# Recognition of a Gemmataceae protein by a helical minibinder

The target was a gamma-butyrobetaine hydroxylase-like N-terminal domain-containing protein from Gemmataceae, possibly a single domain of it. Its site combined nonpolar strand residues with charged and polar groups on neighboring loops and helices.

Target sequence: MATAASPTALRREGDGLRIDWADGASTFTAWRTLRKACPCAACTEDGKKPPDPFRVLTPQEAAAGPPAPTAMRPVGRYAYQIEWNDGHDTGIYPLELLRRLGEMTNSQ

Starting binder, 64 residues: SGILYAALAAIVEEEDDPEEIVRLFRRFNAAYPATSPEIVRDFRLAEELARERGIPFRFRYPNQ

Computed backbone of the complex, before any changes:
Amino acid sequence: MATAASPTALRREGDGLRIDWADGASTFTAWRTLRKACPCAACTEDGKKPPDPFRVLTPQEAAAGPPAPTAMRPVGRYAYQIEWNDGHDTGIYPLELLRRLGEMTNSQ
Amino acid sequence: SGILYAALAAIVEEEDDPEEIVRLFRRFNAAYPATSPEIVRDFRLAEELARERGIPFRFRYPNQ
Repeated sequence: MATAASPTALRREGDGLRIDWADGASTFTAWRTLRKACPCAACTEDGKKPPDPFRVLTPQEAAAGPPAPTAMRPVGRYAYQIEWNDGHDTGIYPLELLRRLGEMTNSQ
Repeated sequence: SGILYAALAAIVEEEDDPEEIVRLFRRFNAAYPATSPEIVRDFRLAEELARERGIPFRFRYPNQ
């Protein structure tokens, strides 16, 4: 089967990530959406909890503005690791996650 | 399910080199500590798939 999930280009576009795919699709995902959807264990556990207004922020979290990547690195041909301006760097985003996020309707 | 499993299954199905499969599995294991039932399930399914390909890989699980 054609590898419709294979990216041909990734680029920063406005406040998000534009991915062109080998099947001809083009998807956009806002950085805020990508950061919120980080699949690592810590972020998944945080997503199951009510917000905690008393949580102590790290200095980097306290200084960060809107979510923005500081690095994106391929993991084979199967995923990308994204490092964030708040210091979070443990998220590996499988290509299927990136495609699904870009296909979902959101305010971006 | 299983976006994690989908990635791990793609690795087993598409990589020709067993050593690369193992390296990628270890990379995902480091990024996804097996601390939730969902991750444990995906890892166990991926171990079974790799074993069917003759690759006796074990992910690291907490408290094992």

The binder's first helix lay against target R77, Y78, P94 and L97, its second helix covered target V75 and I92, and the following loop reached target P39 and A41. Each design was made from the best one so far, called the reference, and compared with it. All structures and binding effects came from computation, not experiment.

## The second helix and the periphery

The first design combined P18E, at a binder position with no lasting target contact, and T35R, where threonine grazed target A41. Computed binding went up, and both replacements were kept. Neither new side chain engaged the target steadily, so the contacts did not explain the gain.

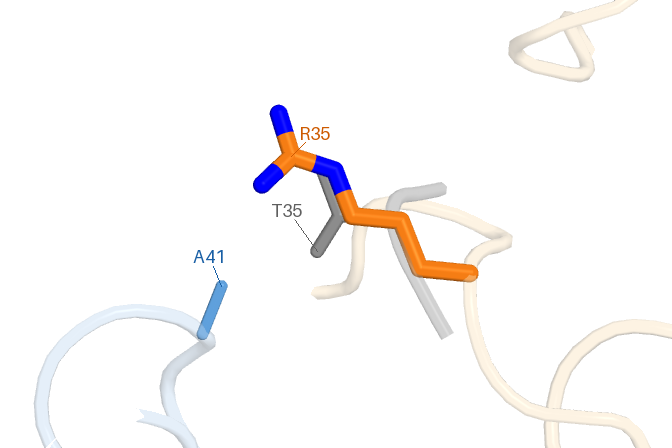
Binder T35R near target A41, with the old side chain gray, the new one orange and target residues blue. Throughout, dashed lines are the polar contacts of just the one model drawn; the text goes by what most predictions agree on, which may be fewer bonds.

F28M replaced a second-helix phenylalanine that rested on target I92. The design underperformed badly in silico and could not be placed reliably on the target. Flexible methionine probably could not substitute for the flat, rigid ring.

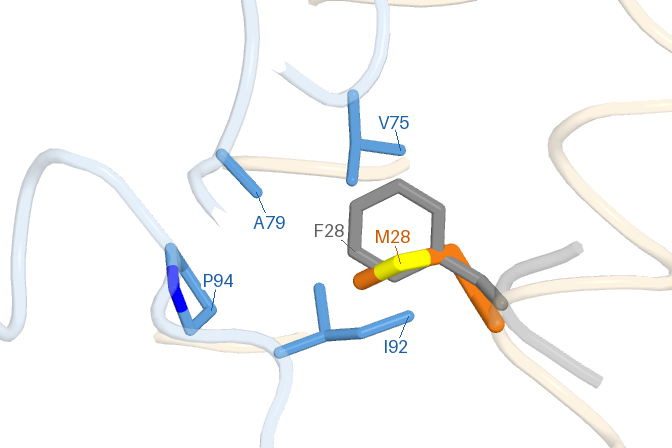
Binder F28M with target V75, A79, I92 and P94.

Q64G removed the side chain of the binder's last residue, which had no regular partner on the target. Computed binding was essentially unchanged, and the reference stood. Glycine likewise stayed free of the target.

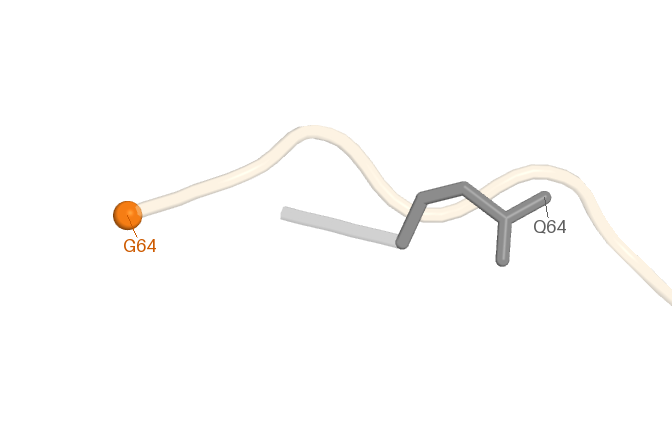
Binder Q64G, with the old binder overlaid on the new pose and no target residue nearby.

A6G changed a first-helix alanine outside the contact surface, while F28Y added a hydroxyl to the ring against target I92. Computed binding fell sharply, and no dependable complex emerged. The hydroxyl may have been hard to bury, or glycine may have loosened the helix.

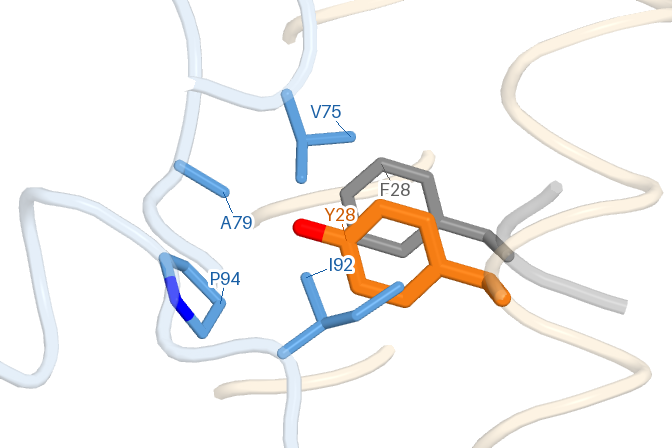
Binder F28Y with target V75, A79, I92 and P94.

E15N and R27F came together. Binder E15 had formed a salt bridge with target R77 and both touched and hydrogen-bonded to target Y78; binder R27 had lain across target V75 and I92 while hydrogen-bonding to Q81. The pair greatly underperformed in silico, leaving the binding mode uncertain. Lost polar pairing at either position could have been responsible.

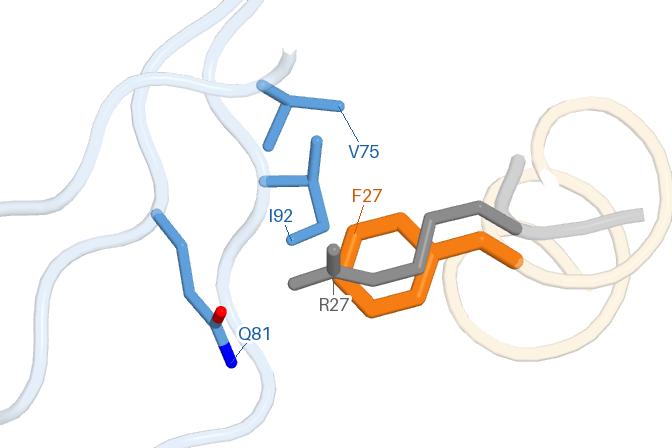
Binder R27F with target V75, Q81 and I92.

F28D put a short acid in place of the ring against target I92. Computed binding dropped steeply, with no trustworthy placement. Together with the methionine and tyrosine results, this suggested a need for both phenylalanine's shape and its nonpolar character.

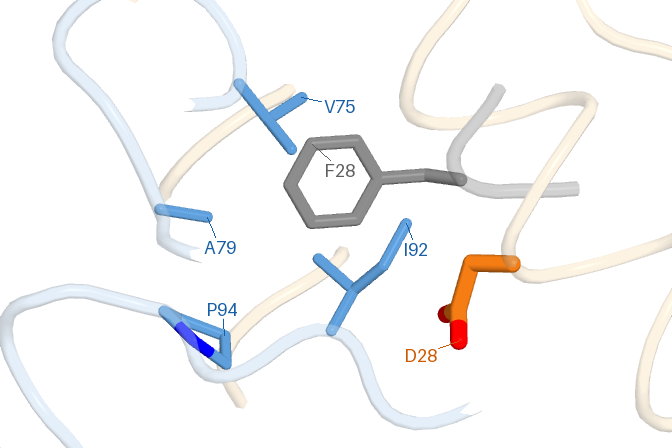
Binder F28D overlaid on the earlier pose, with target V75, A79, I92 and P94.

V22R, in the second helix, and R60K, near the binder's C terminus, changed residues that made no sustained target contact. This design outperformed the reference in silico and took its place. The new residues also stayed off the target, leaving the gain unexplained.

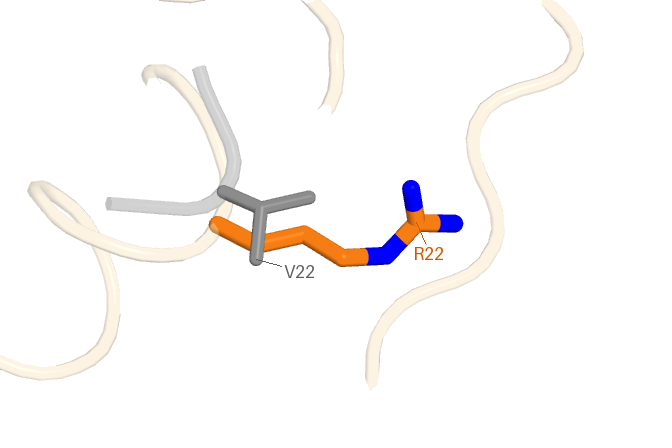
Binder V22R, with no target residue close enough to show.

## The first helix and the interface loops

I11W and E15I changed two binder residues touching target Y78, the glutamate also pairing with target R77. Computed binding went far down, and the binder's position became uncertain. Tryptophan may have crowded the tyrosine, while isoleucine could not supply glutamate's polar bonds.

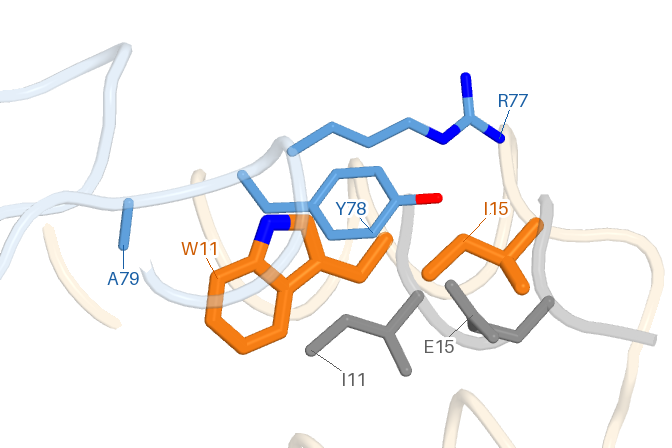
Binder I11W and E15I with target R77, Y78 and A79.

A31R and P33I altered the end of the second helix and its loop. The alanine had touched target I92 and shared a backbone hydrogen bond with target A41; the proline had met target A41 and T44. The design underperformed in silico. Arginine kept alanine's contacts and added target T90, but isoleucine lost target T44. Losing proline's fit or rigidity may have outweighed the addition.

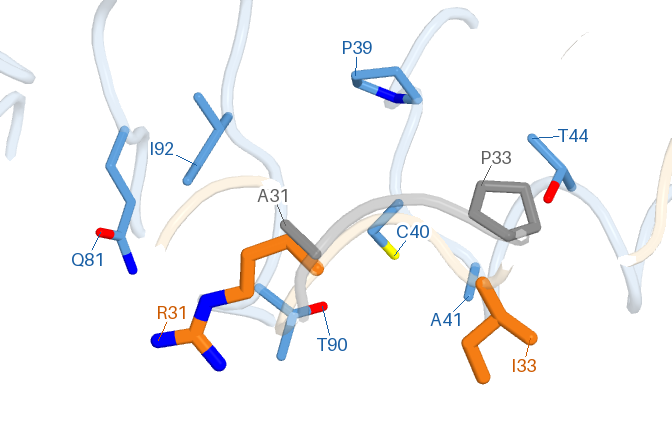
Binder A31R and P33I with target residues including A41, T44, T90 and I92.

E15R alone reversed the charge facing target R77 and Y78. Computed binding fell heavily, and no reliable arrangement was found. Exchanging a salt bridge for repulsion between arginines was the likely cause.

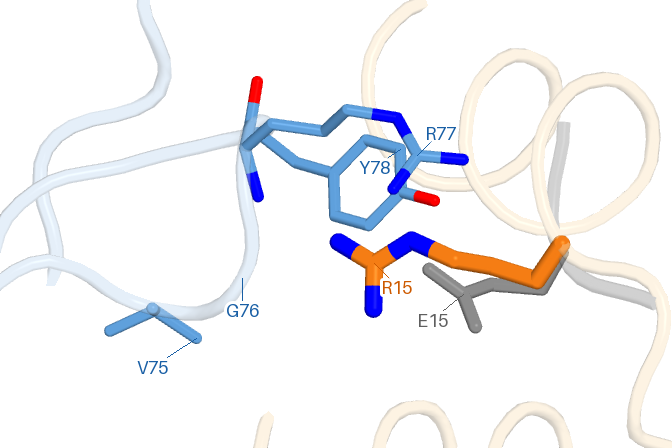
Binder E15R overlaid on the earlier pose, with target V75, G76, R77 and Y78.

I3M and E14R both lay in the first helix. The isoleucine had nestled among target P94, E96, L97 and R100; the glutamate had touched target Y78 and held target R77 through a salt bridge and a backbone hydrogen bond. Computed binding went down. Binder M3 and A7 both lacked contact with target P94. Binder R14 kept the backbone bond and lay against target R77, but the salt bridge and tyrosine contact were gone. Either set of losses could have mattered.

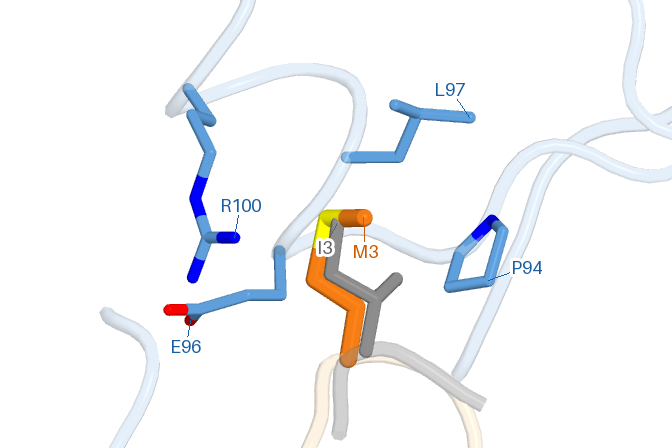
Binder I3M with target P94, E96, L97 and R100.

S1N replaced the binder's first residue, which hydrogen-bonded to target R100 in the reference. It underperformed in silico. Asparagine found no lasting partner, perhaps because its amide could not match the geometry of serine's hydroxyl.

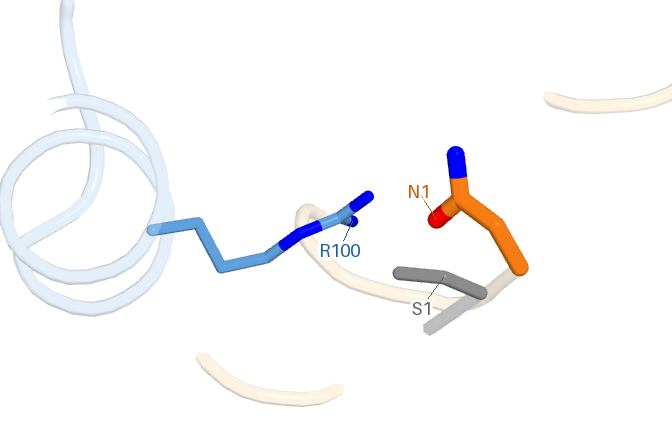
Binder S1N with target R100.

A10L enlarged a first-helix residue touching target Y78, and P33Y replaced the proline against target A41 and T44. A large fall in computed binding followed. Leucine still met target Y78, but the new tyrosine only brushed target A41. A poorer loop fit was plausible, though leucine's bulk may have contributed.

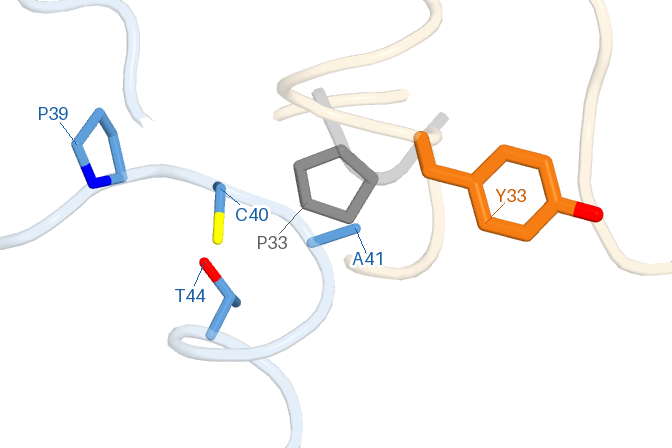
Binder P33Y with target P39, C40, A41 and T44.

E15D shortened the acid facing target R77 and Y78, while Y32F removed the hydroxyl from a loop tyrosine that touched target P39 and P94 and hydrogen-bonded to the backbone of target I92. The design underperformed by a wide margin in silico. Aspartate kept only the hydrogen bond to target Y78, and phenylalanine kept only the ring contacts. Binder A7 also parted from target P94, and binder E14 from target Y78. The acid's reach, the hydroxyl or both apparently mattered.

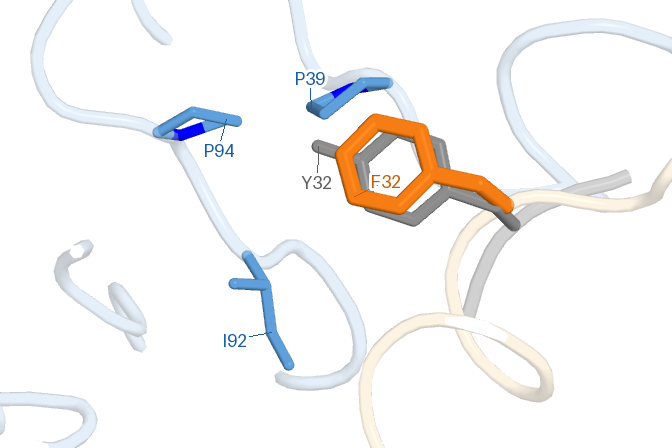
Binder Y32F with target P39, I92 and P94.

E15V and P33Q replaced the glutamate at target R77 and Y78 and the proline at target A41 and T44. Computed binding went down sharply, without a well-defined complex. Losing the acid might have sufficed, although a looser loop could have added to the cost.

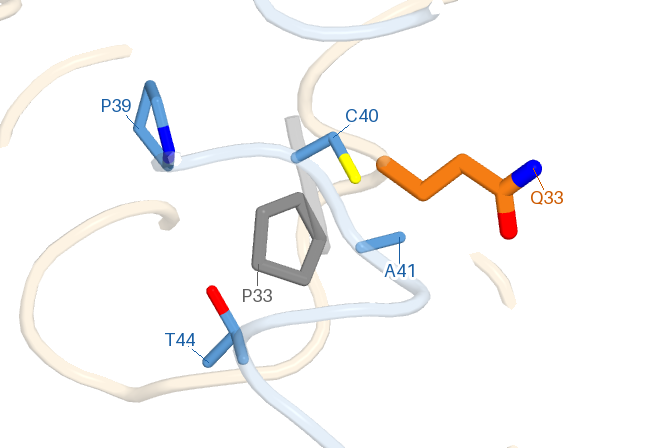
Binder P33Q overlaid on the earlier pose, with target P39, C40, A41 and T44.

## The scaffold and the contact helices

V40A trimmed a third-helix residue with no persistent target contact. The design outperformed the reference in silico and was carried forward. Alanine stayed off the target too, but binder P33 gained contact with target D46 and G47, and binder R35 now reached target D46. The smaller side chain may have let the preceding loop settle against the target.

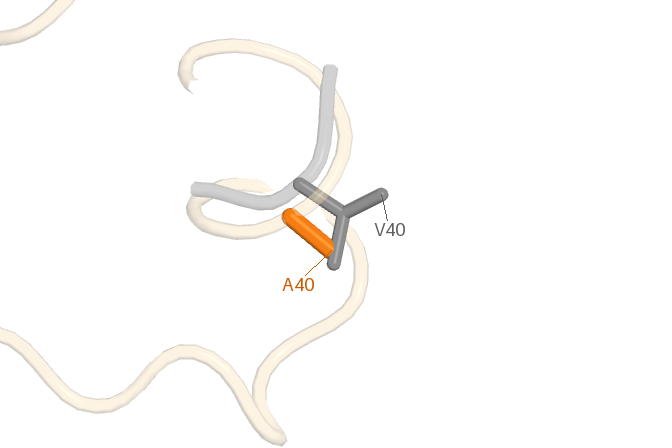
Binder V40A, with no target residue close enough to show.

E14V removed the first-helix acid that bonded to target R77 and touched target Y78. Computed binding dropped greatly. Valine retained only the tyrosine contact. As with arginine here, the missing salt bridge probably mattered, and valine also gave up the backbone hydrogen bond.

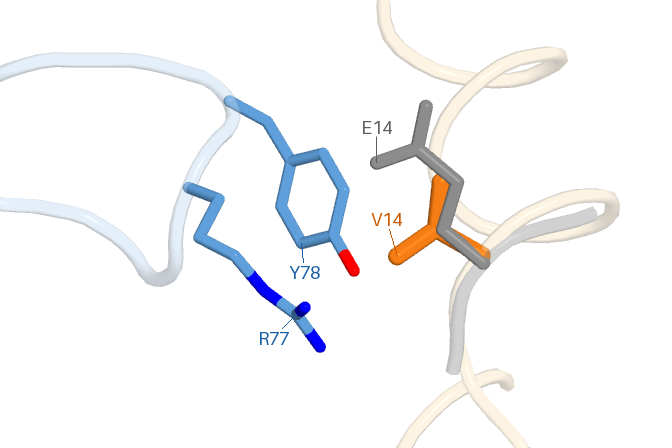
Binder E14V with target R77 and Y78.

I3A shrank the residue among target P94, E96, L97 and R100, while R27L replaced the arginine at target V75, I92 and Q81. In silico, the pair underperformed severely. Alanine no longer reached target R100, leucine lacked the hydrogen bond to target Q81, and binder L24 lost target V75. Thinner packing, the missing bond or both were likely causes.

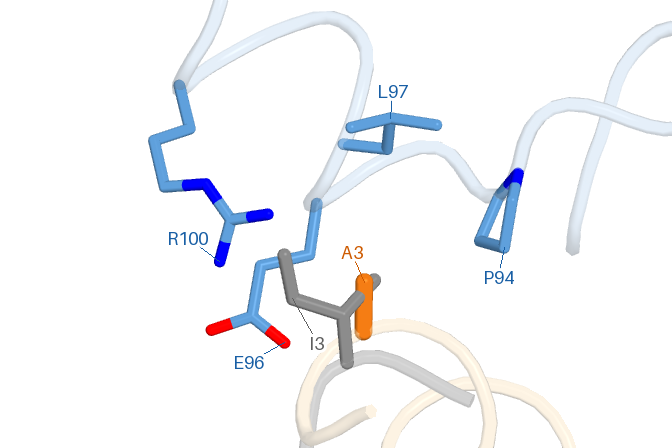
Binder I3A with target P94, E96, L97 and R100.

N63L changed a residue in the binder's tail that had no stable target partner. Computed binding went down. Leucine found no partner either, so the contacts offered no explanation.

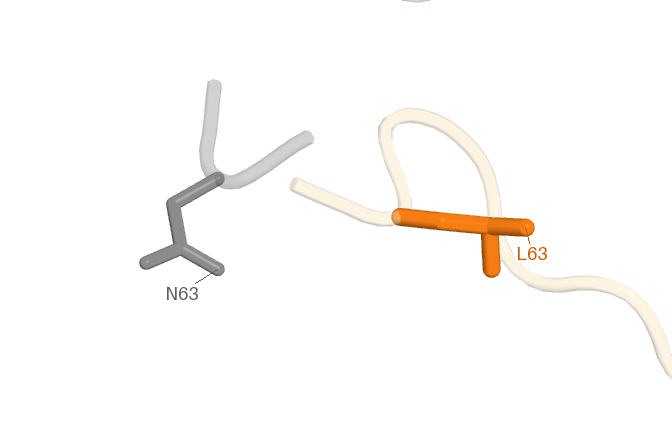
Binder N63L, with the old binder overlaid on the new pose and no target residue nearby.

## The interface as a whole

The best design carried P18E, V22R, T35R, V40A and R60K. It far outperformed the starting binder in silico, and its confidently predicted interface included a salt bridge between binder R35 and target D46.

Final binder: SGILYAALAAIVEEEDDEEEIRRLFRRFNAAYPARSPEIARDFRLAEELARERGIPFRFKYPNQ

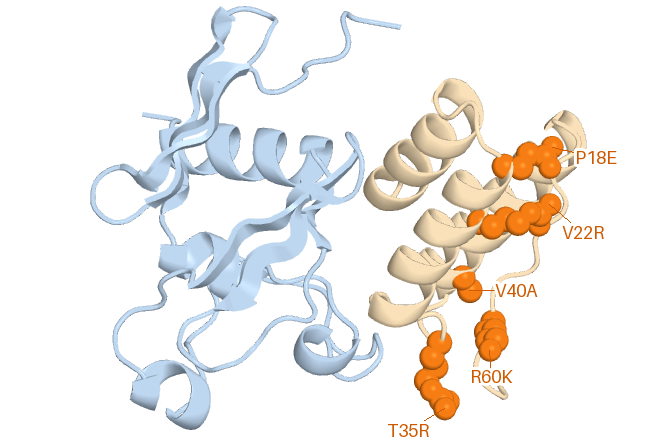
The final complex, with the target pale blue, the binder pale orange and side chains that differ from the start as orange spheres.

The predictions favored glutamates at binder positions 14 and 15, facing target R77 and Y78, and phenylalanine at binder position 28, against target I92. Single replacements supported each of these, as well as serine over asparagine at binder position 1. Paired replacements pointed less certainly to keeping binder I3, A10 and I11 for closely fitted nonpolar packing, binder R27 and Y32 for hydrogen bonds, and binder P33 for loop shape.

The predictions disfavored removing or reversing either acid, altering the phenylalanine ring, and placing leucine at binder position 63. Every computed gain came from positions with little or no direct target contact, so the favored approach was to preserve the central contacts and vary the residues around them.